Changing an antibody Fv against HNT1 from Hepatospora eriocheir

The site on HNT1 from Hepatospora eriocheir posed a problem of mixed chemistry. Hydrophobic side chains from a helix and nearby strands lay among acidic and basic residues, so a binder had to cover a greasy patch while accommodating the charges around it.

Target sequence: MKQSCIFCDILKDNKNIIYQTDKVFVLFDRYPRSNSHFLIIPKEHSPHLTIVKDNDLSETILLAKRIAQFLGMNSYNICQNNVFGQIINHFHLHLIEANESGNVLSEEKDLDQNEYEKIVKEKTLLFRDLY

Starting Fv: VH: EVQLVQSGAEVKKPGASVKVSCKASGYTLKDEYMYWVRQAPGQGLEWIGEIYVYFYYTNFNEKFKSRATLTVDTSTSTAYLELSSLRSEDTAVYYCARSSDEDYWGQGTLVTVSS VL: DIQMTQSPSSLSASVGDRVTITCKASQNIEKYLAWFQQKPGKAPKGLIRSADKLESGVPSRFSGSGSGTDFTLTISSLQPEDFATYYCQQKYDRTTTFGQGTKVEIK

Computed backbone of the complex, before any changes:
């Protein structure tokens, strides 16, 4: 299929996006490692770190910083995979809070469809106040 | 080996709903699109919609959008198409298909809608 | 939606004949076109992907060509098992569409 990138497809249809800027959008990971596991994604499709435009990269990391501040995260990780460990070939950051629900090393939780959609709605409302 | 095994034939009355299952094996269901197609007797193929399981992302043919629902039970690797408010023109064989470099199709499920 | 028009709608041929089926798209779809074979009572089976790439296990007598709006499926020497209906499908956008089909019958 032409444009067979799920992140590009989600962006085109504007579905389940919890927050976005001109250059970046945010999803909740469907297989979260804690109750605060976000994907921060440049809108322009670039597969890996070395190809991402500098301005897109800067806005992506700065949005991750703002989310961590907004949610009061004290312990967290930012992870980004290039080829190894990368299932979706579209550059994205994982922002994973370490708390009682889990951390970056925890097993993924397999959210069912109702759970995922509920979380997306809740985070969307919460993130209206991000700035 | 990729396999898509669908539920058996169904007979429904107009106004009812039908839920067709499609059990997947031999690949990682969560990382791909699955789409649904139907074929009325003696007719061609008509795309209904698709789901990308990882994010529960769905997209539908506008013709079916108000009546079709796509879901997945990941614990059983089973996808479902539910079609409501059935009419006689919904009589068709319904197929699930995996979209990848090579397409794989379920065996089909005949749904007959008659009074 | 991208309209896919096949021709002919049916044809009669003998074993050993060369068969040509065409598919026209209502807009440029580059090479995002697939061909499928369907026998009565069976699910469609993929033959050609990306306009001209043979799928695994498909005999070399099948070939595809074209790009843009005009595409061709060719069976170089028809065999008894090739009597079926053939469909093209555009995979250019997510709202994928199919041709009406071409029934290949024994003469």

Nothing was measured in the lab: all structures were computed, and each effect was judged from a model's assessment of the predicted interface. Numbering runs sequentially along each chain, without an antibody numbering scheme. Each variant was built on and compared with the template, the best design up to that point.

The first variant combined heavy Y33K and Y56R. Heavy Tyr33 had hydrogen-bonded to target Asp9, while heavy Tyr56 lay against target Arg30, Asp112, Gln113 and Tyr116 and made hydrogen bonds there. The pair ranked far worse and was dropped. The model could not place this variant reliably, so its contacts were unknown. Trading aromatic rings for flexible cations may have removed needed surface, but neither change could be blamed separately.

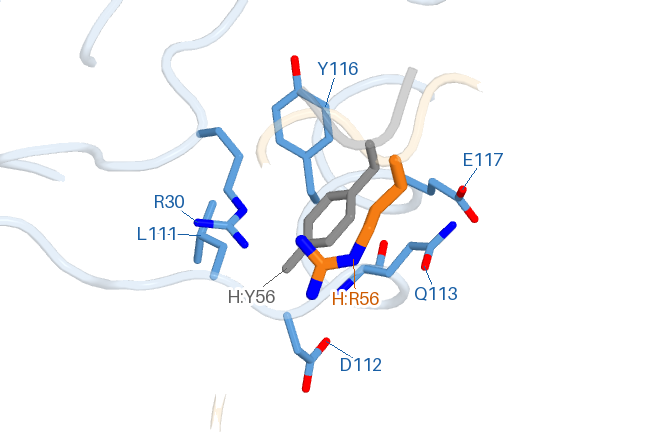
Heavy Y56R, laid onto the earlier design's pose near target Arg30, Asp112 and Tyr116, with the old side chain gray, the new one orange and target residues blue. In every panel, a dashed line is a polar contact in that particular model; the description keeps to bonds found in a majority of the models.

Heavy K30R and D31N came together in CDR-H1, where Lys30 had rested on target Tyr31 and Asp31 on target Ile87. The variant was more likely to bind, by the model, and became the template. Both contacts survived, heavy Arg30 added a salt bridge to target Glu108, and light Arg94 came against target Asp9. Arginine's longer reach plausibly helped, though the gain belonged to the pair.

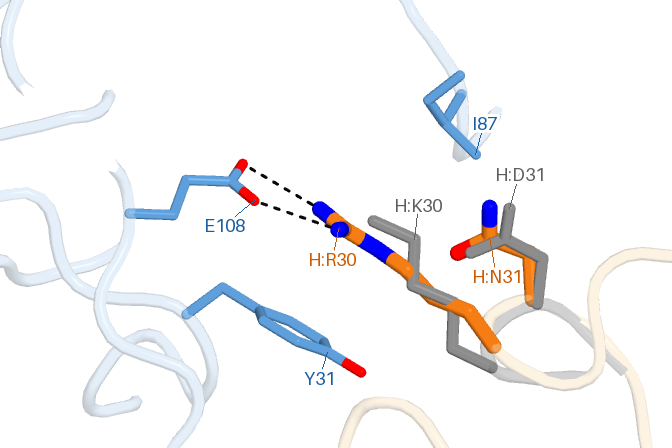
Heavy K30R and D31N with target Tyr31, Ile87 and Glu108.

Heavy Y57H altered a CDR-H2 tyrosine that covered target Ile6, Asp9, Ile10, Asp13 and Lys15, hydrogen-bonding to Asp13 and the Asp9 backbone. It was predicted to stabilize the complex and was carried forward. Histidine gave up Asp9 but kept the rest, and heavy Val53, Tyr54 and Thr74 gained hydrogen bonds to target Arg30. The smaller ring may have let the loop settle differently.

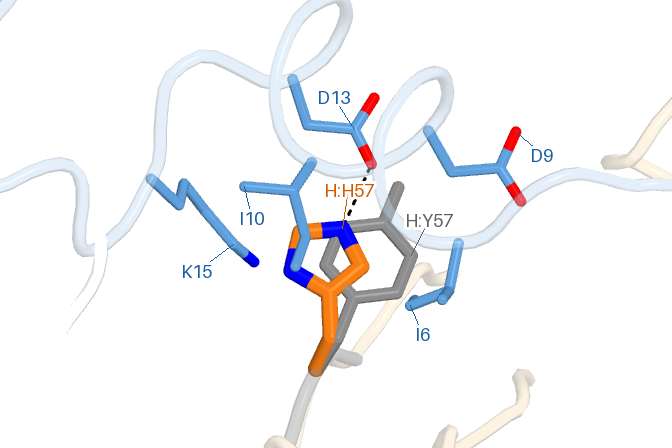
Heavy Y57H with target Ile6, Asp9, Ile10, Asp13 and Lys15.

Heavy Y56F removed the hydroxyl from a tyrosine that hydrogen-bonded to target Arg30 and the backbone of Leu111 and Gln113. The ranking was essentially unchanged, and the template kept tyrosine. Phenylalanine lost those bonds but still lay against target Arg30, Asp112, Gln113 and Tyr116, suggesting that the ring did most of the work.

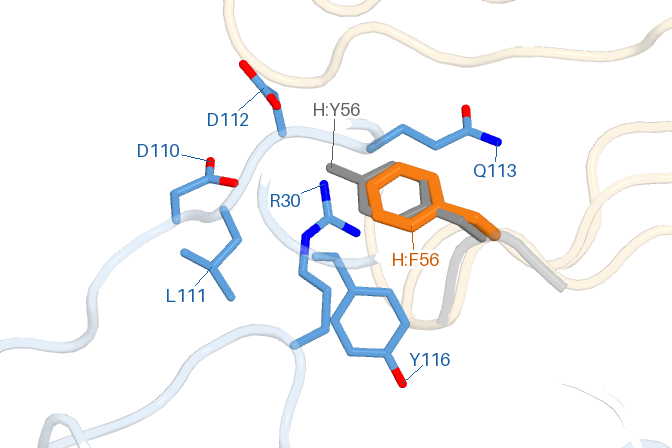
Heavy Y56F with target Arg30, Leu111, Asp112, Gln113 and Tyr116.

Heavy H57F replaced the histidine that touched target Ile6, Ile10 and Lys15 and hydrogen-bonded to Asp13. This variant ranked better and became the template. Phenylalanine covered target Ile6, Asp9, Ile10 and Asp13 without a hydrogen bond, and a nonpolar ring probably suited the isoleucines. Elsewhere, heavy Tyr33 exchanged its bond to target Asp9 for contact with Lys2, heavy Glu50 formed a salt bridge with that lysine, and light Lys91 made a backbone hydrogen bond to target Gln3.

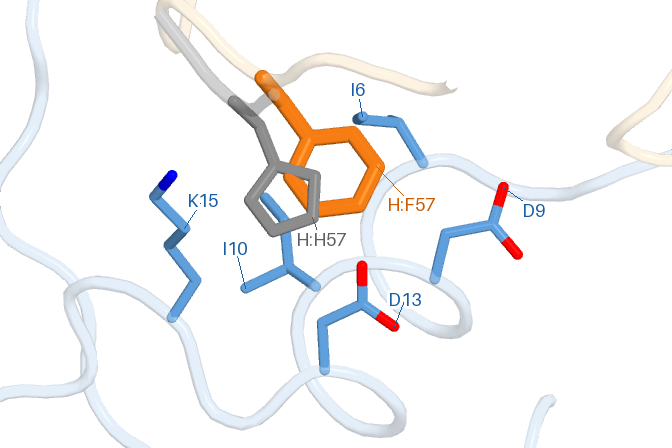
Heavy H57F with target Ile6, Asp9, Ile10 and Asp13.

Light Y32L changed a CDR-L1 tyrosine that lay along target Lys2 and Gln3 and hydrogen-bonded to Gln3. The model found it far less likely to bind. Leucine reached only Lys2, and light Lys91 and Tyr92 also lost hold of Gln3. The tyrosine seemed to position the target's N-terminus for its neighbours.

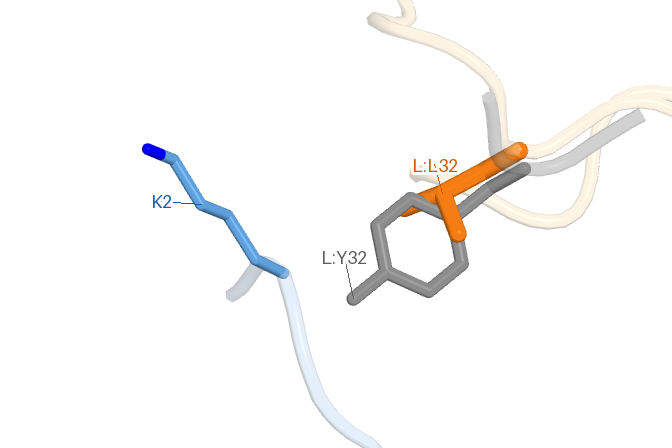
Light Y32L near target Lys2, with the old binder laid onto the new pose.

Heavy F55L changed the CDR-H2 residue seated among target Phe7, Ile10, Leu27 and Leu39. It was predicted to destabilize the complex greatly. Leucine touched target Ile6, Phe7 and Ile10 but no longer reached Leu27 or Leu39 on the strands. Although hydrophobic, it was probably too short to fill this pocket.

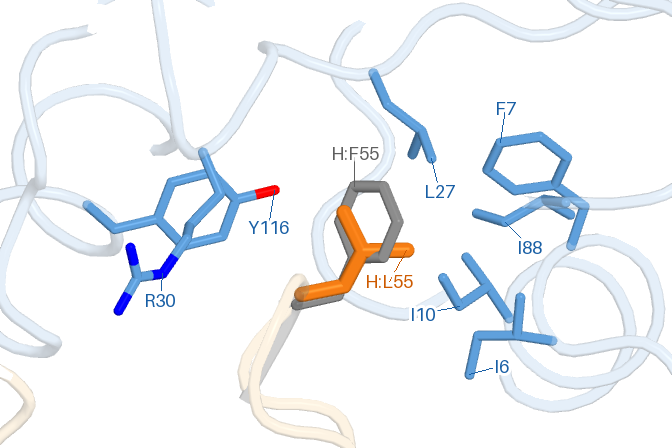
Heavy F55L with target Ile6, Phe7, Ile10 and Leu27.

Light R94H, in CDR-L3, replaced an arginine that formed salt bridges with target Asp9 and Asp13. It ranked worse. Histidine hydrogen-bonded to target Lys2 and Asp9, but the salt bridges disappeared, as did contacts from light Lys91 and Tyr92 to target Gln3. A short, mostly neutral side chain was likely a poorer match for the acidic side of the helix.

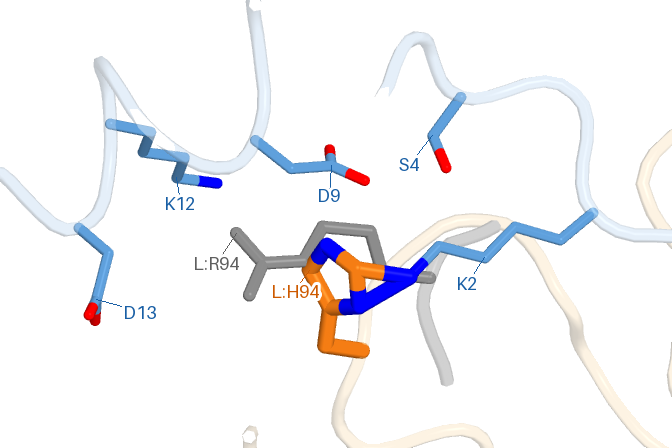
Light R94H with target Lys2, Asp9 and Asp13.

Light Y32Q put a polar amide in place of the tyrosine lying against target Lys2 and Gln3. The variant was less likely to bind, by the model. Glutamine touched only Gln3 and made no hydrogen bond to it. Taken with the leucine result, this suggested that spanning both residues needed tyrosine's broad ring and polar tip.

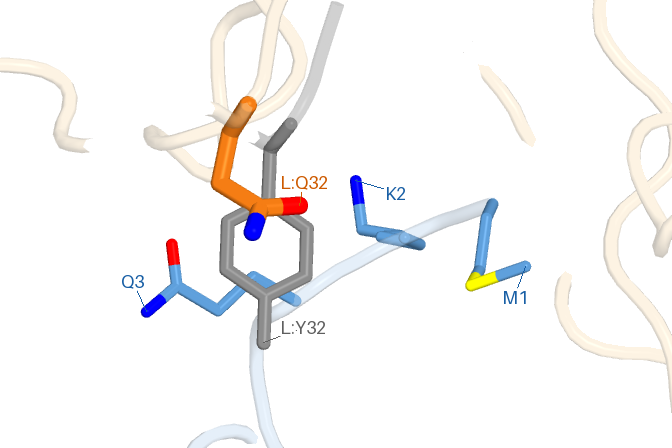
Light Y32Q with target Met1, Lys2 and Gln3.

Light D93N neutralized a CDR-L3 aspartate that only grazed target Lys2. It ranked far worse. Asparagine was just as peripheral, and light Tyr32 lost its hydrogen bond to target Gln3. The contacts did not explain so large an effect, though the charge may have attracted the lysine from a distance or supported the loop.

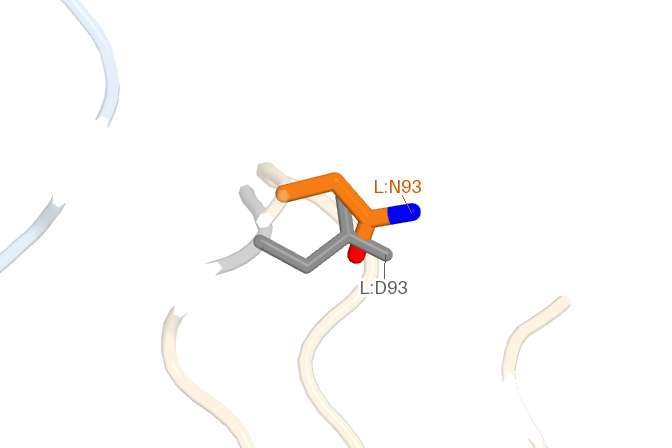
Light D93N, with no target residue close enough to be drawn.

Heavy R30V shortened the arginine that rested on target Tyr31 and paired with Glu108. A large destabilization of the complex was predicted. Valine hardly reached Tyr31 and could form no salt bridge. Heavy Tyr33 and Glu50 also let go of target Lys2, and heavy Thr74 lost its bond to target Arg30. A long, basic side chain appeared to secure this edge of the interface.

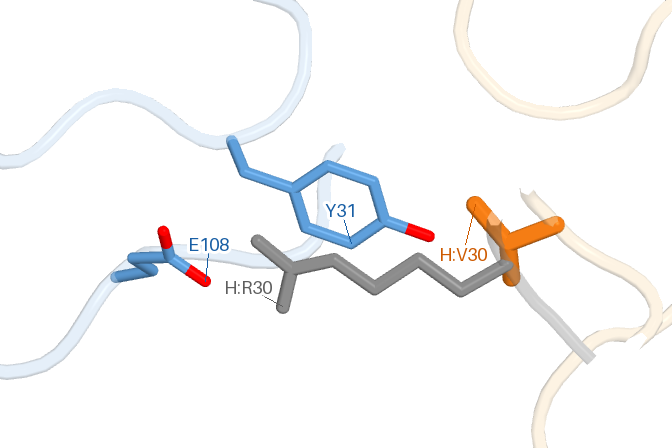
Heavy R30V with target Tyr31 and Glu108.

Heavy Y52W and V53M enlarged adjacent CDR-H2 residues. Tyr52 had touched target Ile6, and the Val53 backbone had hydrogen-bonded to target Arg30. Together they made binding much less likely, by the model. Both contacts persisted and tryptophan added target Lys2, but heavy Tyr54 lost its hydrogen bonds to target Asp29 and Arg30. The extra bulk may have displaced the loop, with either change or both responsible.

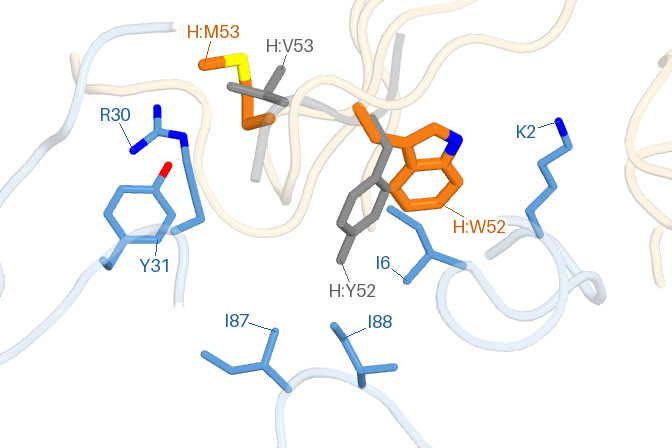
Heavy Y52W and V53M with target Lys2, Ile6, Arg30 and Tyr31.

Heavy F57Q exchanged the ring covering target Ile6, Asp9, Ile10 and Asp13 for an amide. The variant ranked worse. Glutamine still touched the isoleucines and hydrogen-bonded to Asp13, but no longer lay against the aspartates. Tyrosine and histidine had also bonded to Asp13, so nonpolar coverage of the helix seemed worth more than that bond.

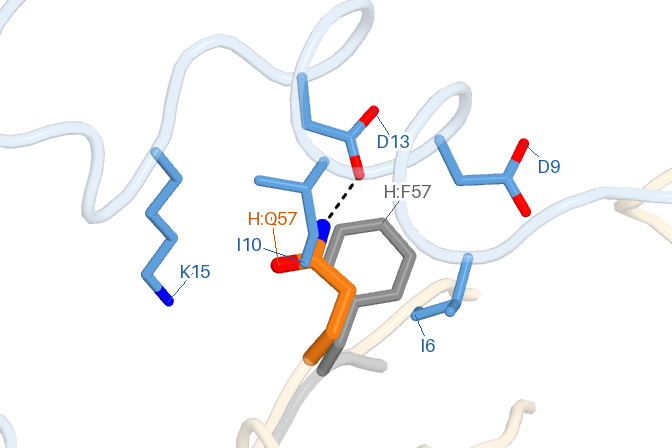
Heavy F57Q with target Ile6, Asp9, Ile10 and Asp13.

Heavy Y56F was then combined with light K91E. Heavy Tyr56 had bonded to target Arg30, Leu111 and Gln113, while light Lys91 touched target Met1 and shared a backbone hydrogen bond with Gln3. The pair was predicted to destabilize the complex. Phenylalanine again kept only the ring contacts, glutamate kept only Met1, and light Tyr32 lost its bond to Gln3. The charge reversal was the likelier cause, since Y56F alone had been neutral, although on an earlier template.

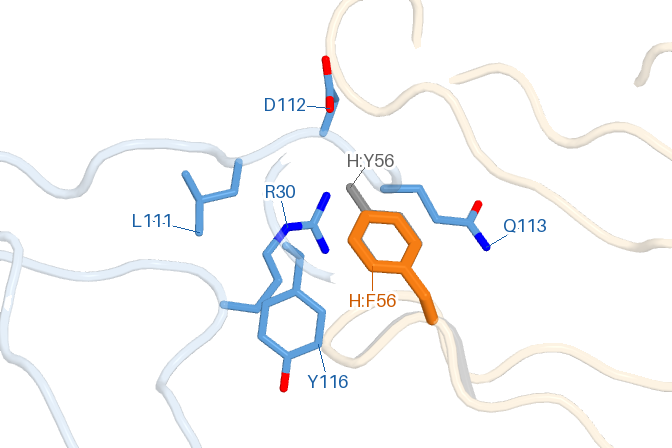
Heavy Y56F with target Arg30, Asp112, Gln113 and Tyr116.

Heavy N59R lengthened a CDR-H2 asparagine that only brushed target Lys2 and Asp9. The model judged it less likely to bind. Arginine formed salt bridges with target Asp9 and Asp13, but heavy Tyr33 and Glu50 lost target Lys2, and heavy Val53 lost its bond to target Arg30. Light Arg94 already paired with those aspartates, so another cation may have added little while repelling Lys2.

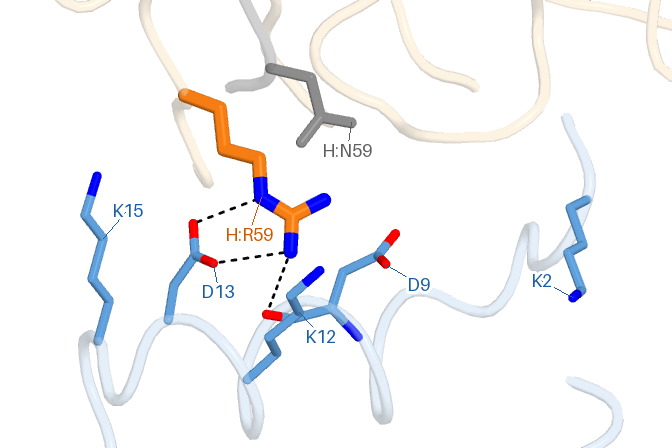
Heavy N59R with target Lys2, Asp9 and Asp13.

Heavy F55W put a larger ring in the pocket where phenylalanine met target Phe7, Ile10, Leu27 and Leu39. It ranked worse. Tryptophan kept those contacts and added target Ile6 and Asp29, yet heavy Val53 and Tyr54 lost their backbone bonds to target Arg30. It probably filled the pocket at the cost of shifting the loop.

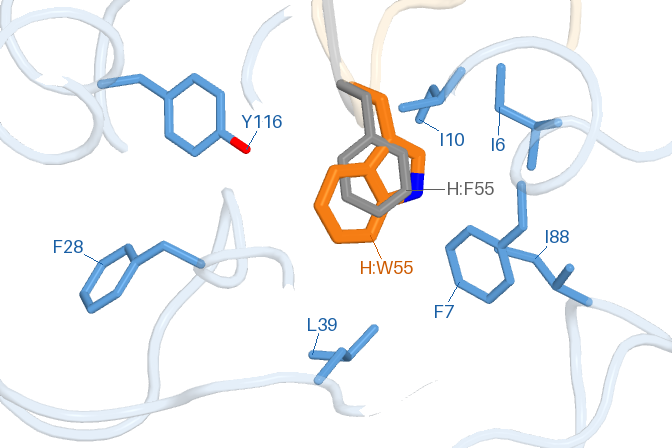
Heavy F55W with target Ile6, Phe7, Ile10 and Leu39.

Heavy Y56W enlarged the tyrosine lying against target Arg30, Asp112, Gln113 and Tyr116. It was predicted to destabilize the complex severely. Tryptophan added contact with target Leu111 but made no hydrogen bonds, heavy Phe55 lost target Leu39, and heavy Tyr33 and Glu50 lost target Lys2. Since phenylalanine had tolerated losing the hydrogen bonds, bulk was the more plausible cause.

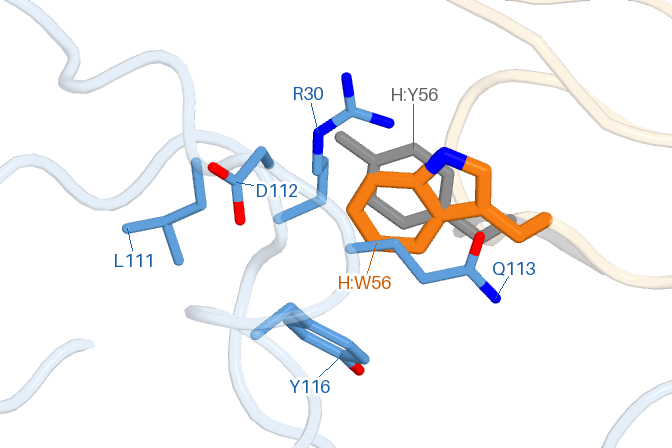
Heavy Y56W with target Arg30, Leu111, Asp112, Gln113 and Tyr116.

The best design overall carried heavy K30R, D31N and Y57F, the last reached by way of histidine, with the light chain unchanged. It ranked far better than the start, and the model was confident in its interface.

Final Fv: VH: EVQLVQSGAEVKKPGASVKVSCKASGYTLRNEYMYWVRQAPGQGLEWIGEIYVYFYFTNFNEKFKSRATLTVDTSTSTAYLELSSLRSEDTAVYYCARSSDEDYWGQGTLVTVSS VL: DIQMTQSPSSLSASVGDRVTITCKASQNIEKYLAWFQQKPGKAPKGLIRSADKLESGVPSRFSGSGSGTDFTLTISSLQPEDFATYYCQQKYDRTTTFGQGTKVEIK

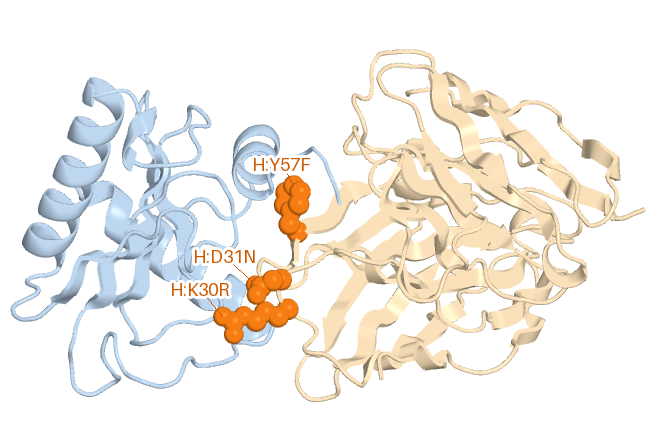
The final complex, with the target pale blue, the binder pale orange and the side chains that differ from the start as orange spheres.

The predictions favored an aromatic CDR-H2 with closely matched ring sizes. That meant phenylalanine at heavy 55 for the pocket of target Phe7, Ile10, Leu27 and Leu39, tyrosine or phenylalanine at heavy 56 against target Arg30 and Tyr116, and phenylalanine at heavy 57 over target Ile6 and Ile10. Around this core, they favored a long cation at heavy 30 for target Tyr31 and Glu108, and arginine at light 94 for target Asp9 and Asp13. At the target's N-terminus they favored light Tyr32 and Asp93, and probably light Lys91.

The changes to avoid, by the model, were leucine or tryptophan at heavy 55, tryptophan at heavy 56, polar residues at heavy 57, arginine at heavy 59, and enlarging heavy 52 and 53 together. Added contacts were not favored when they cost the binder its existing hold on target Lys2, Gln3 or Arg30.